# Reading a nanobody's interface with a lipoprotein

The target is a lipoprotein, or possibly one domain of it: MTRTTAAIALVGAAGLAVAPTSTFAAGNACDGVKVEVTEARKQEYAPLVASAMEHRIKPAQVKLETIMESGDWSAAYVSTPASDDGVMFFQAANGKKRFRDVWGGWADPSEKPELVAWARKLGAPADLARCFAETVTE

The starting nanobody, numbered sequentially along its chain: QVQLVEYGGGSVQAGGYLRLSCVASGSAFTYHGQGWYRQAPGKERELVASIQPNVRFSYADSVKGRFTISRDNAKNTVYLQMNSLKPEDTAVYYCAAYEEASKWELYWGQGTQVTVSS

Predicted structure:
Amino acid sequence: MTRTTAAIALVGAAGLAVAPTSTFAAGNACDGVKVEVTEARKQEYAPLVASAMEHRIKPAQVKLETIMESGDWSAAYVSTPASDDGVMFFQAANGKKRFRDVWGGWADPSEKPELVAWARKLGAPADLARCFAETVTE
Amino acid sequence: QVQLVEYGGGSVQAGGYLRLSCVASGSAFTYHGQGWYRQAPGKERELVASIQPNVRFSYADSVKGRFTISRDNAKNTVYLQMNSLKPEDTAVYYCAAYEEASKWELYWGQGTQVTVSS
Repeated sequence: MTRTTAAIALVGAAGLAVAPTSTFAAGNACDGVKVEVTEARKQEYAPLVASAMEHRIKPAQVKLETIMESGDWSAAYVSTPASDDGVMFFQAANGKKRFRDVWGGWADPSEKPELVAWARKLGAPADLARCFAETVTE
Repeated sequence: QVQLVEYGGGSVQAGGYLRLSCVASGSAFTYHGQGWYRQAPGKERELVASIQPNVRFSYADSVKGRFTISRDNAKNTVYLQMNSLKPEDTAVYYCAAYEEASKWELYWGQGTQVTVSS
């Protein structure tokens, strides 16, 4: 708002809502990863989470805190009534997201290398694996 | 299979306190995460408090400052200290746990009734 030099867009001239957020992950651990949570993304992931659970739950019972995306991979930090909090990994293929695996709970910061290795062995891109490890160790 | 048994439920007047315990028994086990859930009549089961590796705690907003979760690893026991109890805390309280991060879905105890009267 107060950046008059960079945002030449005068309010009266453009009438544009200028605050498109290219939401990038905080810090170096999430460089290159799109980190966001919008209502549209929550509605997209809630049924995917519910269908991947062994216990039957309703999509409305799924709470999404954040979604991390890199390439055709994504990781959703979720809460459900049948599980701990956790991060569920998905991979898009042919326009459909497939559940790959989940990491439940939190971990100690000293476990970051093991968490990265786990996500990489699953097939996740290196940047997503690092962002995931930072997220579950904070 | 892990078996979880809750103790310490009962009836108490508003403003009172109770301490619940959850004792794990069965074959070899290592808890990765544990928690307390509750279900009031006509409501969905909700998380009350959880404890995870590295002594991380999470509490429902409605109980923050009043309830405390703790764990005694030597006794394989998780506690819920409930202070300043209110009638809206009336529910069946369930202990829940899981063994490994990749098997994050919960094992449940059978529940213990807590009744808080006005």

All structures and effects on binding described here are computed predictions, not measurements.

## CDR2 and the target's Trp106 loop

Problem 1. Binder Arg56 lies against target Trp106 and hydrogen-bonds to the backbone of target Glu138. What does R56K do to the starting design?

Solution. Predicted affinity falls sharply, so the starting design remains the current lead. The mutant has no reliable placement on the target. Lysine keeps the positive charge, which suggests that arginine's reach or its flat, hydrogen-bonding guanidinium group matters here.

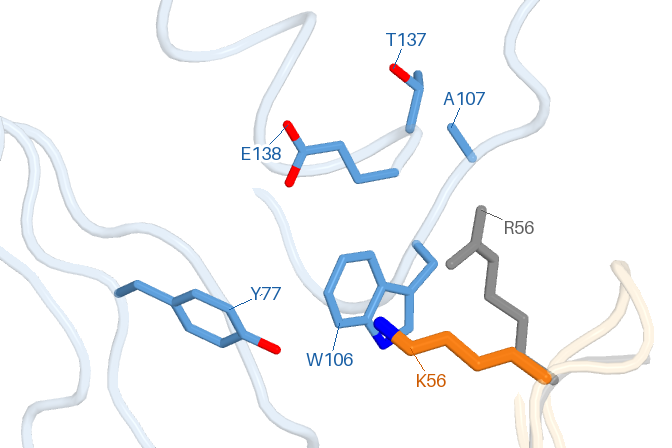
R56K overlaid on the earlier pose, with the old side chain gray, the new one orange, and target residues including Trp106 and Glu138 blue. Throughout, dashed lines are the polar contacts of just the one model drawn; some don't hold up in repeat predictions, and the text doesn't count them.

Problem 2. R56G removes the side chain that meets target Trp106 and Glu138. How does this mutant compare with the current lead?

Solution. It is strongly disfavored by the calculation, and its binding mode is uncertain. Glycine probably gives up both contacts and may also loosen CDR2.

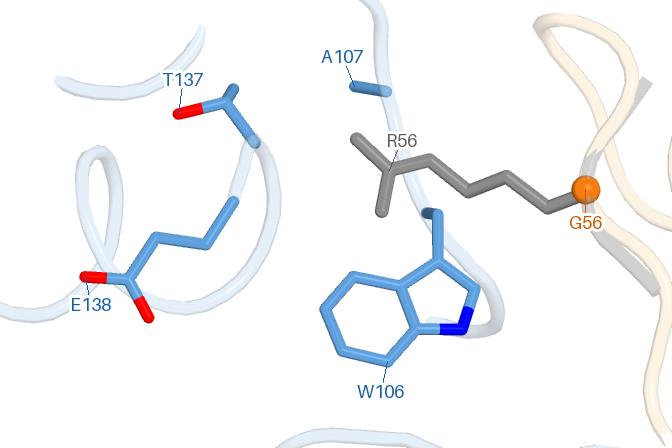
R56G on the earlier pose, beside target Trp106, Ala107, Thr137 and Glu138.

## CDR3 and its neighboring loops

Problem 3. The next mutant combines R56Y, A101I and L106I. Binder Arg56 meets target Trp106, while binder Ala101 touches target Trp103 and Gly104, and binder Leu106 touches target Ala82 and Ser83. What happens?

Solution. Predicted affinity falls steeply, and no dependable complex emerges. Isoleucine branches near the backbone and might disturb the main-chain hydrogen bonds that both CDR3 residues make, but the three mutations cannot be judged separately.

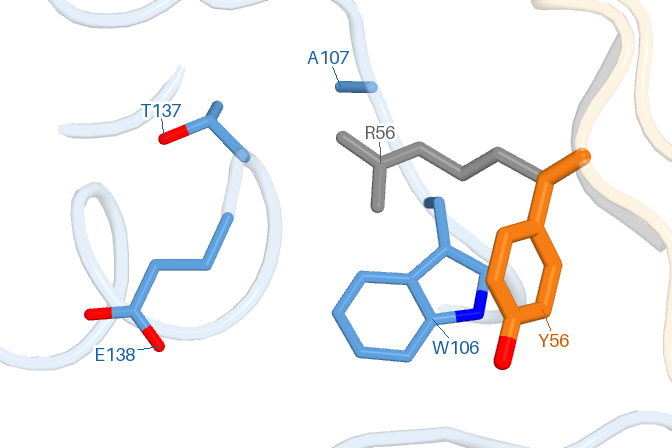
R56Y on the earlier pose, near target Trp106 and Glu138.

Problem 4. Binder Trp104 nestles among target Met53, Val78, Met88, Val102, Gly104 and the stretch from Ser83 to Gly86. It also shares a backbone hydrogen bond with target Asp84. How does W104D fare?

Solution. The calculation heavily disfavors it and cannot place the nanobody with confidence. A small, charged aspartate would likely leave this partly hydrophobic pocket unfilled while bringing negative charge close to target Asp84 and Asp85.

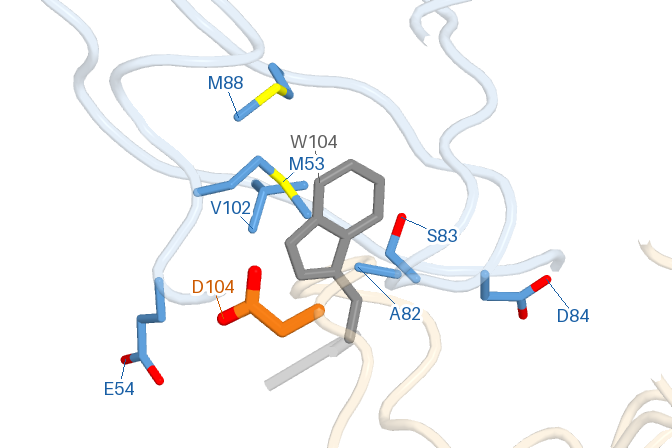
W104D on the earlier pose, among target Met53, Asp84, Met88 and Val102.

Problem 5. Binder His32 hydrogen-bonds to the backbone of target Gly104, binder Ser102 grazes target Val102, and binder Leu106 rests on target Ala82 and Ser83. What follows from H32F, S102H and L106R together?

Solution. There is a large fall in predicted affinity, with no trustworthy geometry to inspect. Phenylalanine cannot make histidine's side-chain hydrogen bond, although the bulk or charge added at the other positions could equally be responsible.

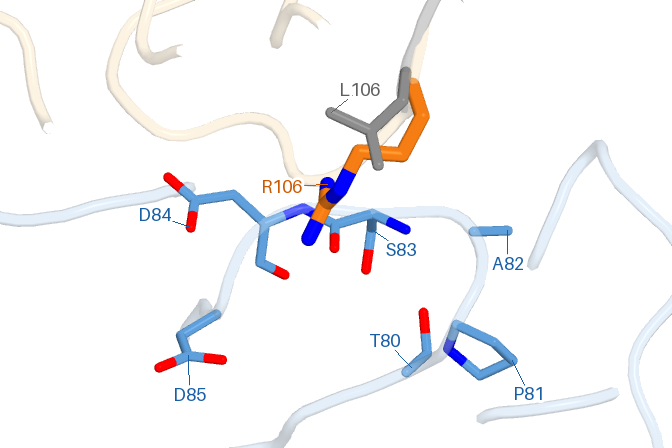
L106R on the earlier pose, alongside target Thr80 through Asp85.

Problem 6. Binder Glu105 contacts target Met53 and Glu54, close to the latter's negative charge, and hydrogen-bonds to target His55 and the Glu54 backbone. What if E105Q is combined with R56Y, beside target Trp106, and L106R, beside target Ala82 and Ser83?

Solution. This mutant is strongly disfavored by the calculation, and its contacts are unresolved. Glutamine might ease the repulsion from target Glu54, but any such effect is inseparable from those of the other two mutations.

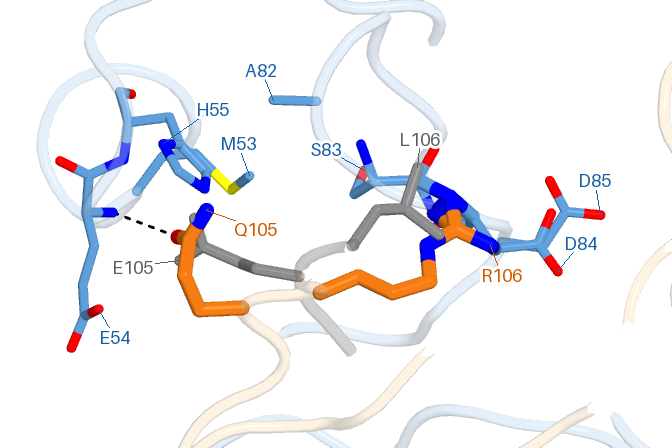
E105Q and L106R with target Met53 to His55 and Ala82 to Asp85.

Problem 7. Binder Tyr98 touches target Asp84 and Gly104, hydrogen-bonding to that aspartate and to the target's Gly105 backbone. How does Y98K fare alongside R56L and L106K, which replace the partners of target Trp106 and Ala82?

Solution. Predicted affinity falls far below that of the current lead, and the model settles on no clear pose. Lysine could in principle pair with target Asp84, but the mutant also gives up an aromatic ring, a guanidinium group and a branched hydrophobic contact, any of which may matter.

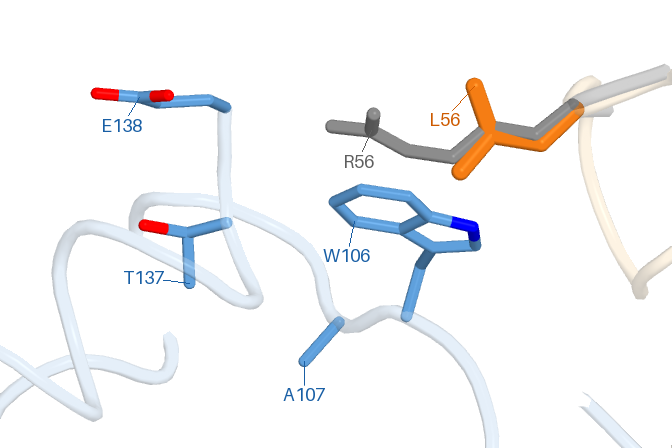
R56L on the earlier pose, near target Trp106 and Glu138.

## Around the target's Trp103 strand and Glu54 loop

Problem 8. Binder Ala101 lies against target Trp103 and Gly104, sharing a backbone hydrogen bond with the glycine. What is the effect of A101P?

Solution. Predicted affinity rises, and this mutant becomes the current lead. Pro101 keeps the contact with target Trp103 and the bond to Gly104, which proline can accept through its carbonyl. Its packing against that glycine is lost, as is binder His32's hydrogen bond to it. The contacts alone do not explain the gain; the proline ring may hold CDR3 in a shape that suits the target strand.

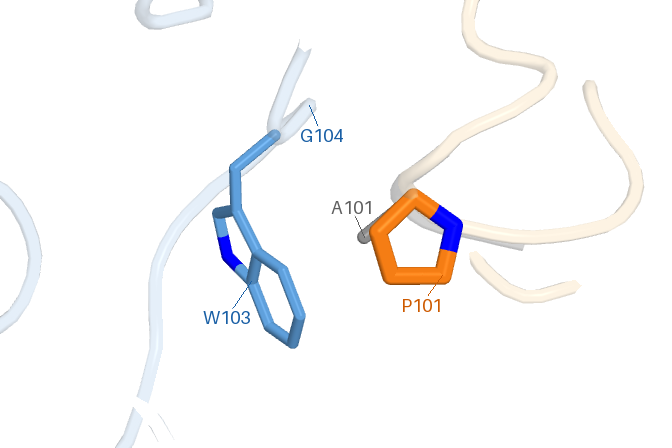
A101P beside target Trp103 and Gly104.

Problem 9. With Pro101 carried forward, binder Glu105 still touches target Met53, sits near the like charge of target Glu54, and hydrogen-bonds to that loop. What does E105L do?

Solution. The calculation disfavors it by a wide margin and yields no convincing complex. Leucine removes the like charge but cannot form side-chain hydrogen bonds, which appear to be worth more than the repulsion costs.

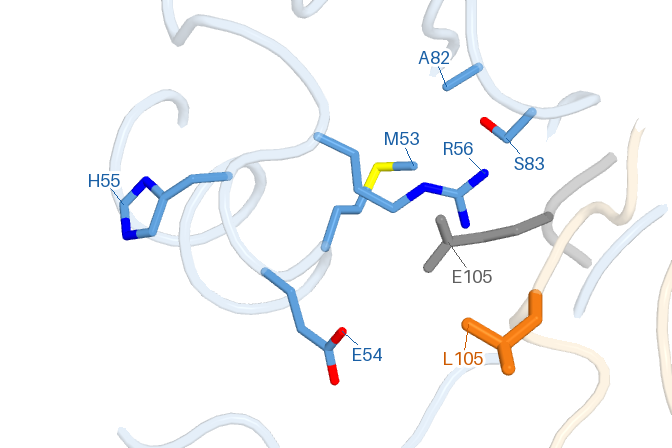
E105L with target Met53, Glu54 and His55.

Problem 10. Binder Tyr59, in CDR2, makes no consistent contact with the target. Does Y59W change the prediction?

Solution. Predicted affinity falls sharply, and the nanobody's placement becomes uncertain. No lost contact accounts for this. The larger ring might disturb the nanobody's own packing near CDR2.

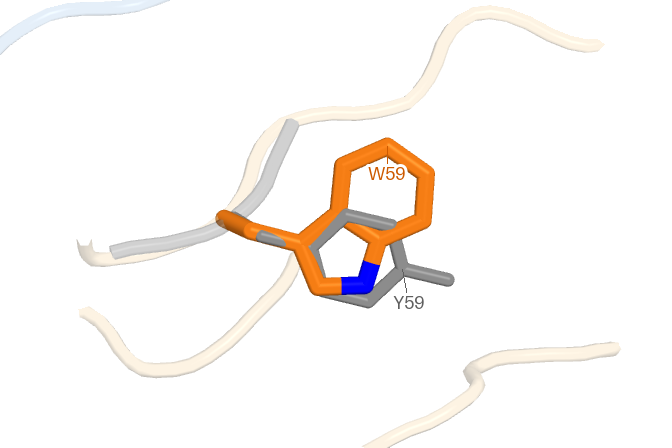
Y59W on the earlier pose, with no target residue near enough to be drawn.

Problem 11. Binder Asn54 only brushes target Asp108 and Glu111, and binder Ser102 is similarly marginal at target Asp101 and Val102. Binder Tyr98 touches and hydrogen-bonds to target Asp84. What do N54R, Y98H and S102Q do together?

Solution. The combination is favored by the calculation, and all three mutations enter the current lead. Arg54 lies against target Asp108, forms a salt bridge with it and hydrogen-bonds to target Ser110. His98 keeps the bond to target Asp84 and touches target Gly104, while Gln102 reaches target Trp118. The longer side chains at 54 and 102 plausibly extend the interface, though no single mutation can take the credit.

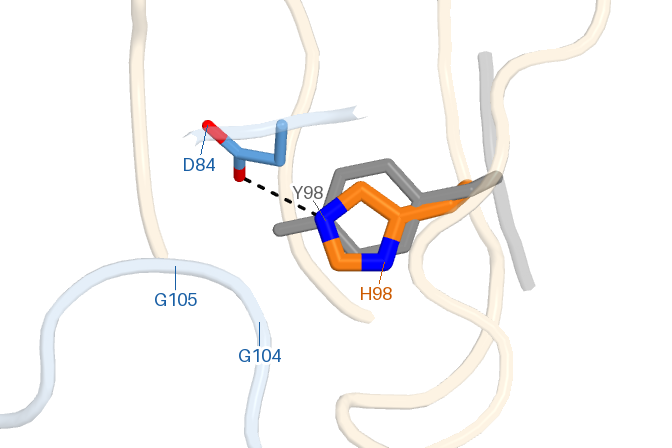
Y98H with target Asp84, Gly104 and Gly105.

Problem 12. In the new lead, binder Glu105 contacts target Met53 and Glu54 and hydrogen-bonds to the backbone of target Glu54 and His55. What comes of reversing its charge with E105K?

Solution. Predicted affinity falls steeply, leaving no reliable pose. Lysine might be expected to attract target Glu54, yet, like leucine, its side chain cannot accept hydrogen bonds. Both results suggest that this loop needs an acceptor for its backbone NH groups.

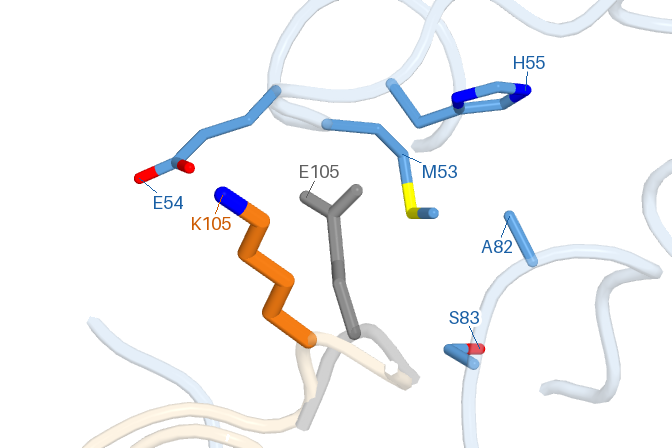
E105K on the earlier pose, near target Met53, Glu54 and His55.

## The target's Asp84 loop and the nearby strand

Problem 13. Binder Arg56 leans on target Trp106 and bonds to the backbone of target Ala107, Thr137 and Glu138. Binder Pro101 meets target Trp103 and Gly104, and binder Trp104 fills the pocket by target Met88. How does a mutant with R56Y, P101T and W104F compare?

Solution. It is heavily disfavored by the calculation, and its interface cannot be read with confidence. Phenylalanine may underfill the pocket, but losing the arginine or the proline could be enough.

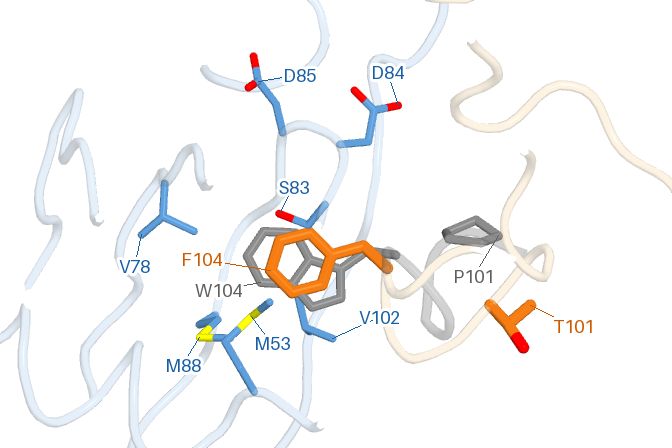
W104F and P101T with target residues including Met53, Val78, Asp84, Met88 and Val102.

Problem 14. Binder Gly33 lightly touches target Asp84, binder Ser58 has no lasting target contact, and binder Leu106 rests on target Ala82 and Ser83. What do G33D, S58D and L106E do?

Solution. Predicted affinity falls a long way, and no well-defined complex results. Added carboxylates may be repelled by target Asp84 and Asp85, although each mutation's share is unknown.

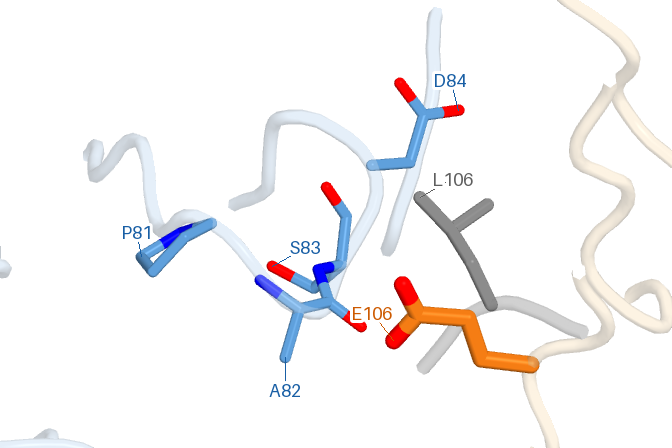
L106E on the earlier pose, beside target Pro81 through Asp84.

Problem 15. Besides touching target Ala82 and Ser83, binder Leu106 shares a backbone hydrogen bond with that alanine. What is the effect of L106G alone?

Solution. It is disfavored by the calculation, though less severely than the preceding mutant, and the current lead stands. Gly106 has no persistent target contact, and binder Arg54 stops packing against target Asp108. Glycine could make the same backbone bond, so its loss suggests that leucine helps hold the main chain in position.

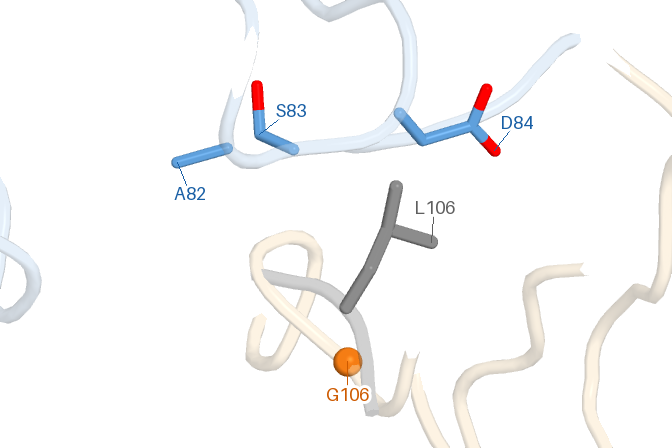
L106G with target Ala82, Ser83 and Asp84.

Problem 16. Binder His98 hydrogen-bonds to target Asp84 and lies against it and target Gly104. What happens when H98Y restores the starting residue?

Solution. Predicted affinity rises, making this mutant the current lead, with Arg54, Pro101 and Gln102 retained. Tyr98 keeps histidine's contacts and adds a hydrogen bond to the backbone of target Gly105, probably through its longer reach. The gain comes even though binder Gln52 loses its bond to target Asp84 and binder Arg54 loses its packing and salt bridge with target Asp108. The rise in Problem 11 therefore likely comes from N54R, S102Q or both.

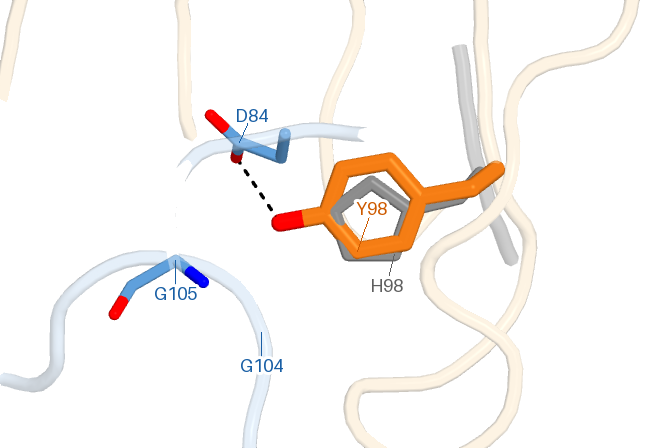
H98Y with target Asp84, Gly104 and Gly105.

Problem 17. Binder Pro101 sits against target Trp103 and shares a backbone hydrogen bond with target Gly104. How does P101T fare by itself?

Solution. The calculation strongly disfavors it and finds no dependable binding mode, so proline stays. Like alanine, threonine lacks the ring that may steady CDR3, and its branched, polar side chain may also fit poorly against target Trp103.

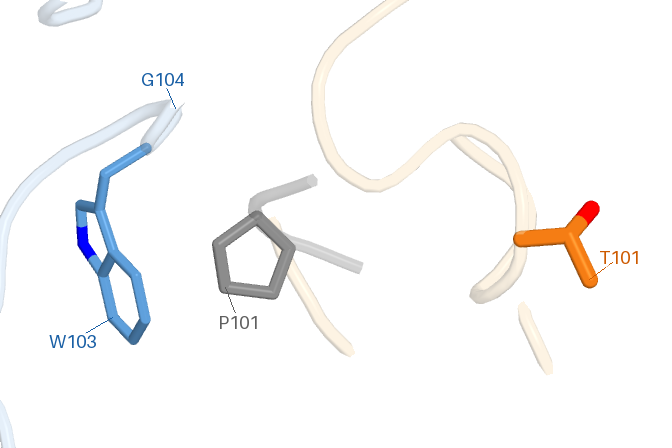
P101T on the earlier pose, beside target Trp103 and Gly104.

## The interface as a whole

The best design is the mutant from Problem 16, which carries N54R, A101P and S102Q. Its interface is confidently modelled, and its predicted affinity is far above that of the start.

Its sequence is: QVQLVEYGGGSVQAGGYLRLSCVASGSAFTYHGQGWYRQAPGKERELVASIQPRVRFSYADSVKGRFTISRDNAKNTVYLQMNSLKPEDTAVYYCAAYEEPQKWELYWGQGTQVTVSS

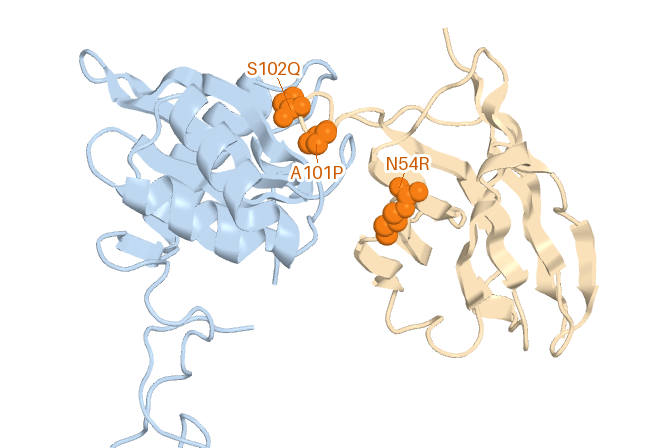
The final complex, with the target pale blue, the binder pale orange and the side chains changed by N54R, A101P and S102Q as orange spheres.

The predictions favor a CDR3 that pairs its backbone with target Ala82, Asp84 and Gly104. On the binder, they favor a large aromatic Trp104 in the pocket, a rigid Pro101 against target Trp103, and a hydrophobic Leu106 over target Ala82 and Ser83. Tyr98 is preferred to histidine, apparently because it bonds to both target Asp84 and Gly105. Glu105 is preferred to leucine or lysine despite the acidic residue opposite, probably as a hydrogen-bond acceptor.

In CDR2, the predictions favor keeping Arg56, which joins binder Gln52 and Val55 around target Trp106. In CDR1, His32 again bonds to target Gly104 in the final model. Binder Arg54 and Gln102 are favored as a pair, though only Gln102, against target Trp103 and Trp118, shows steady contacts at the end.

The calculations argue against lysine or glycine at binder position 56, aspartate at 104, threonine at 101, glycine at 106 and tryptophan at 59. They also disfavor adding several acidic residues at once against this already acidic site. At positions 56 and 105, shape and hydrogen bonding appear to be better guides to predicted affinity than charge alone.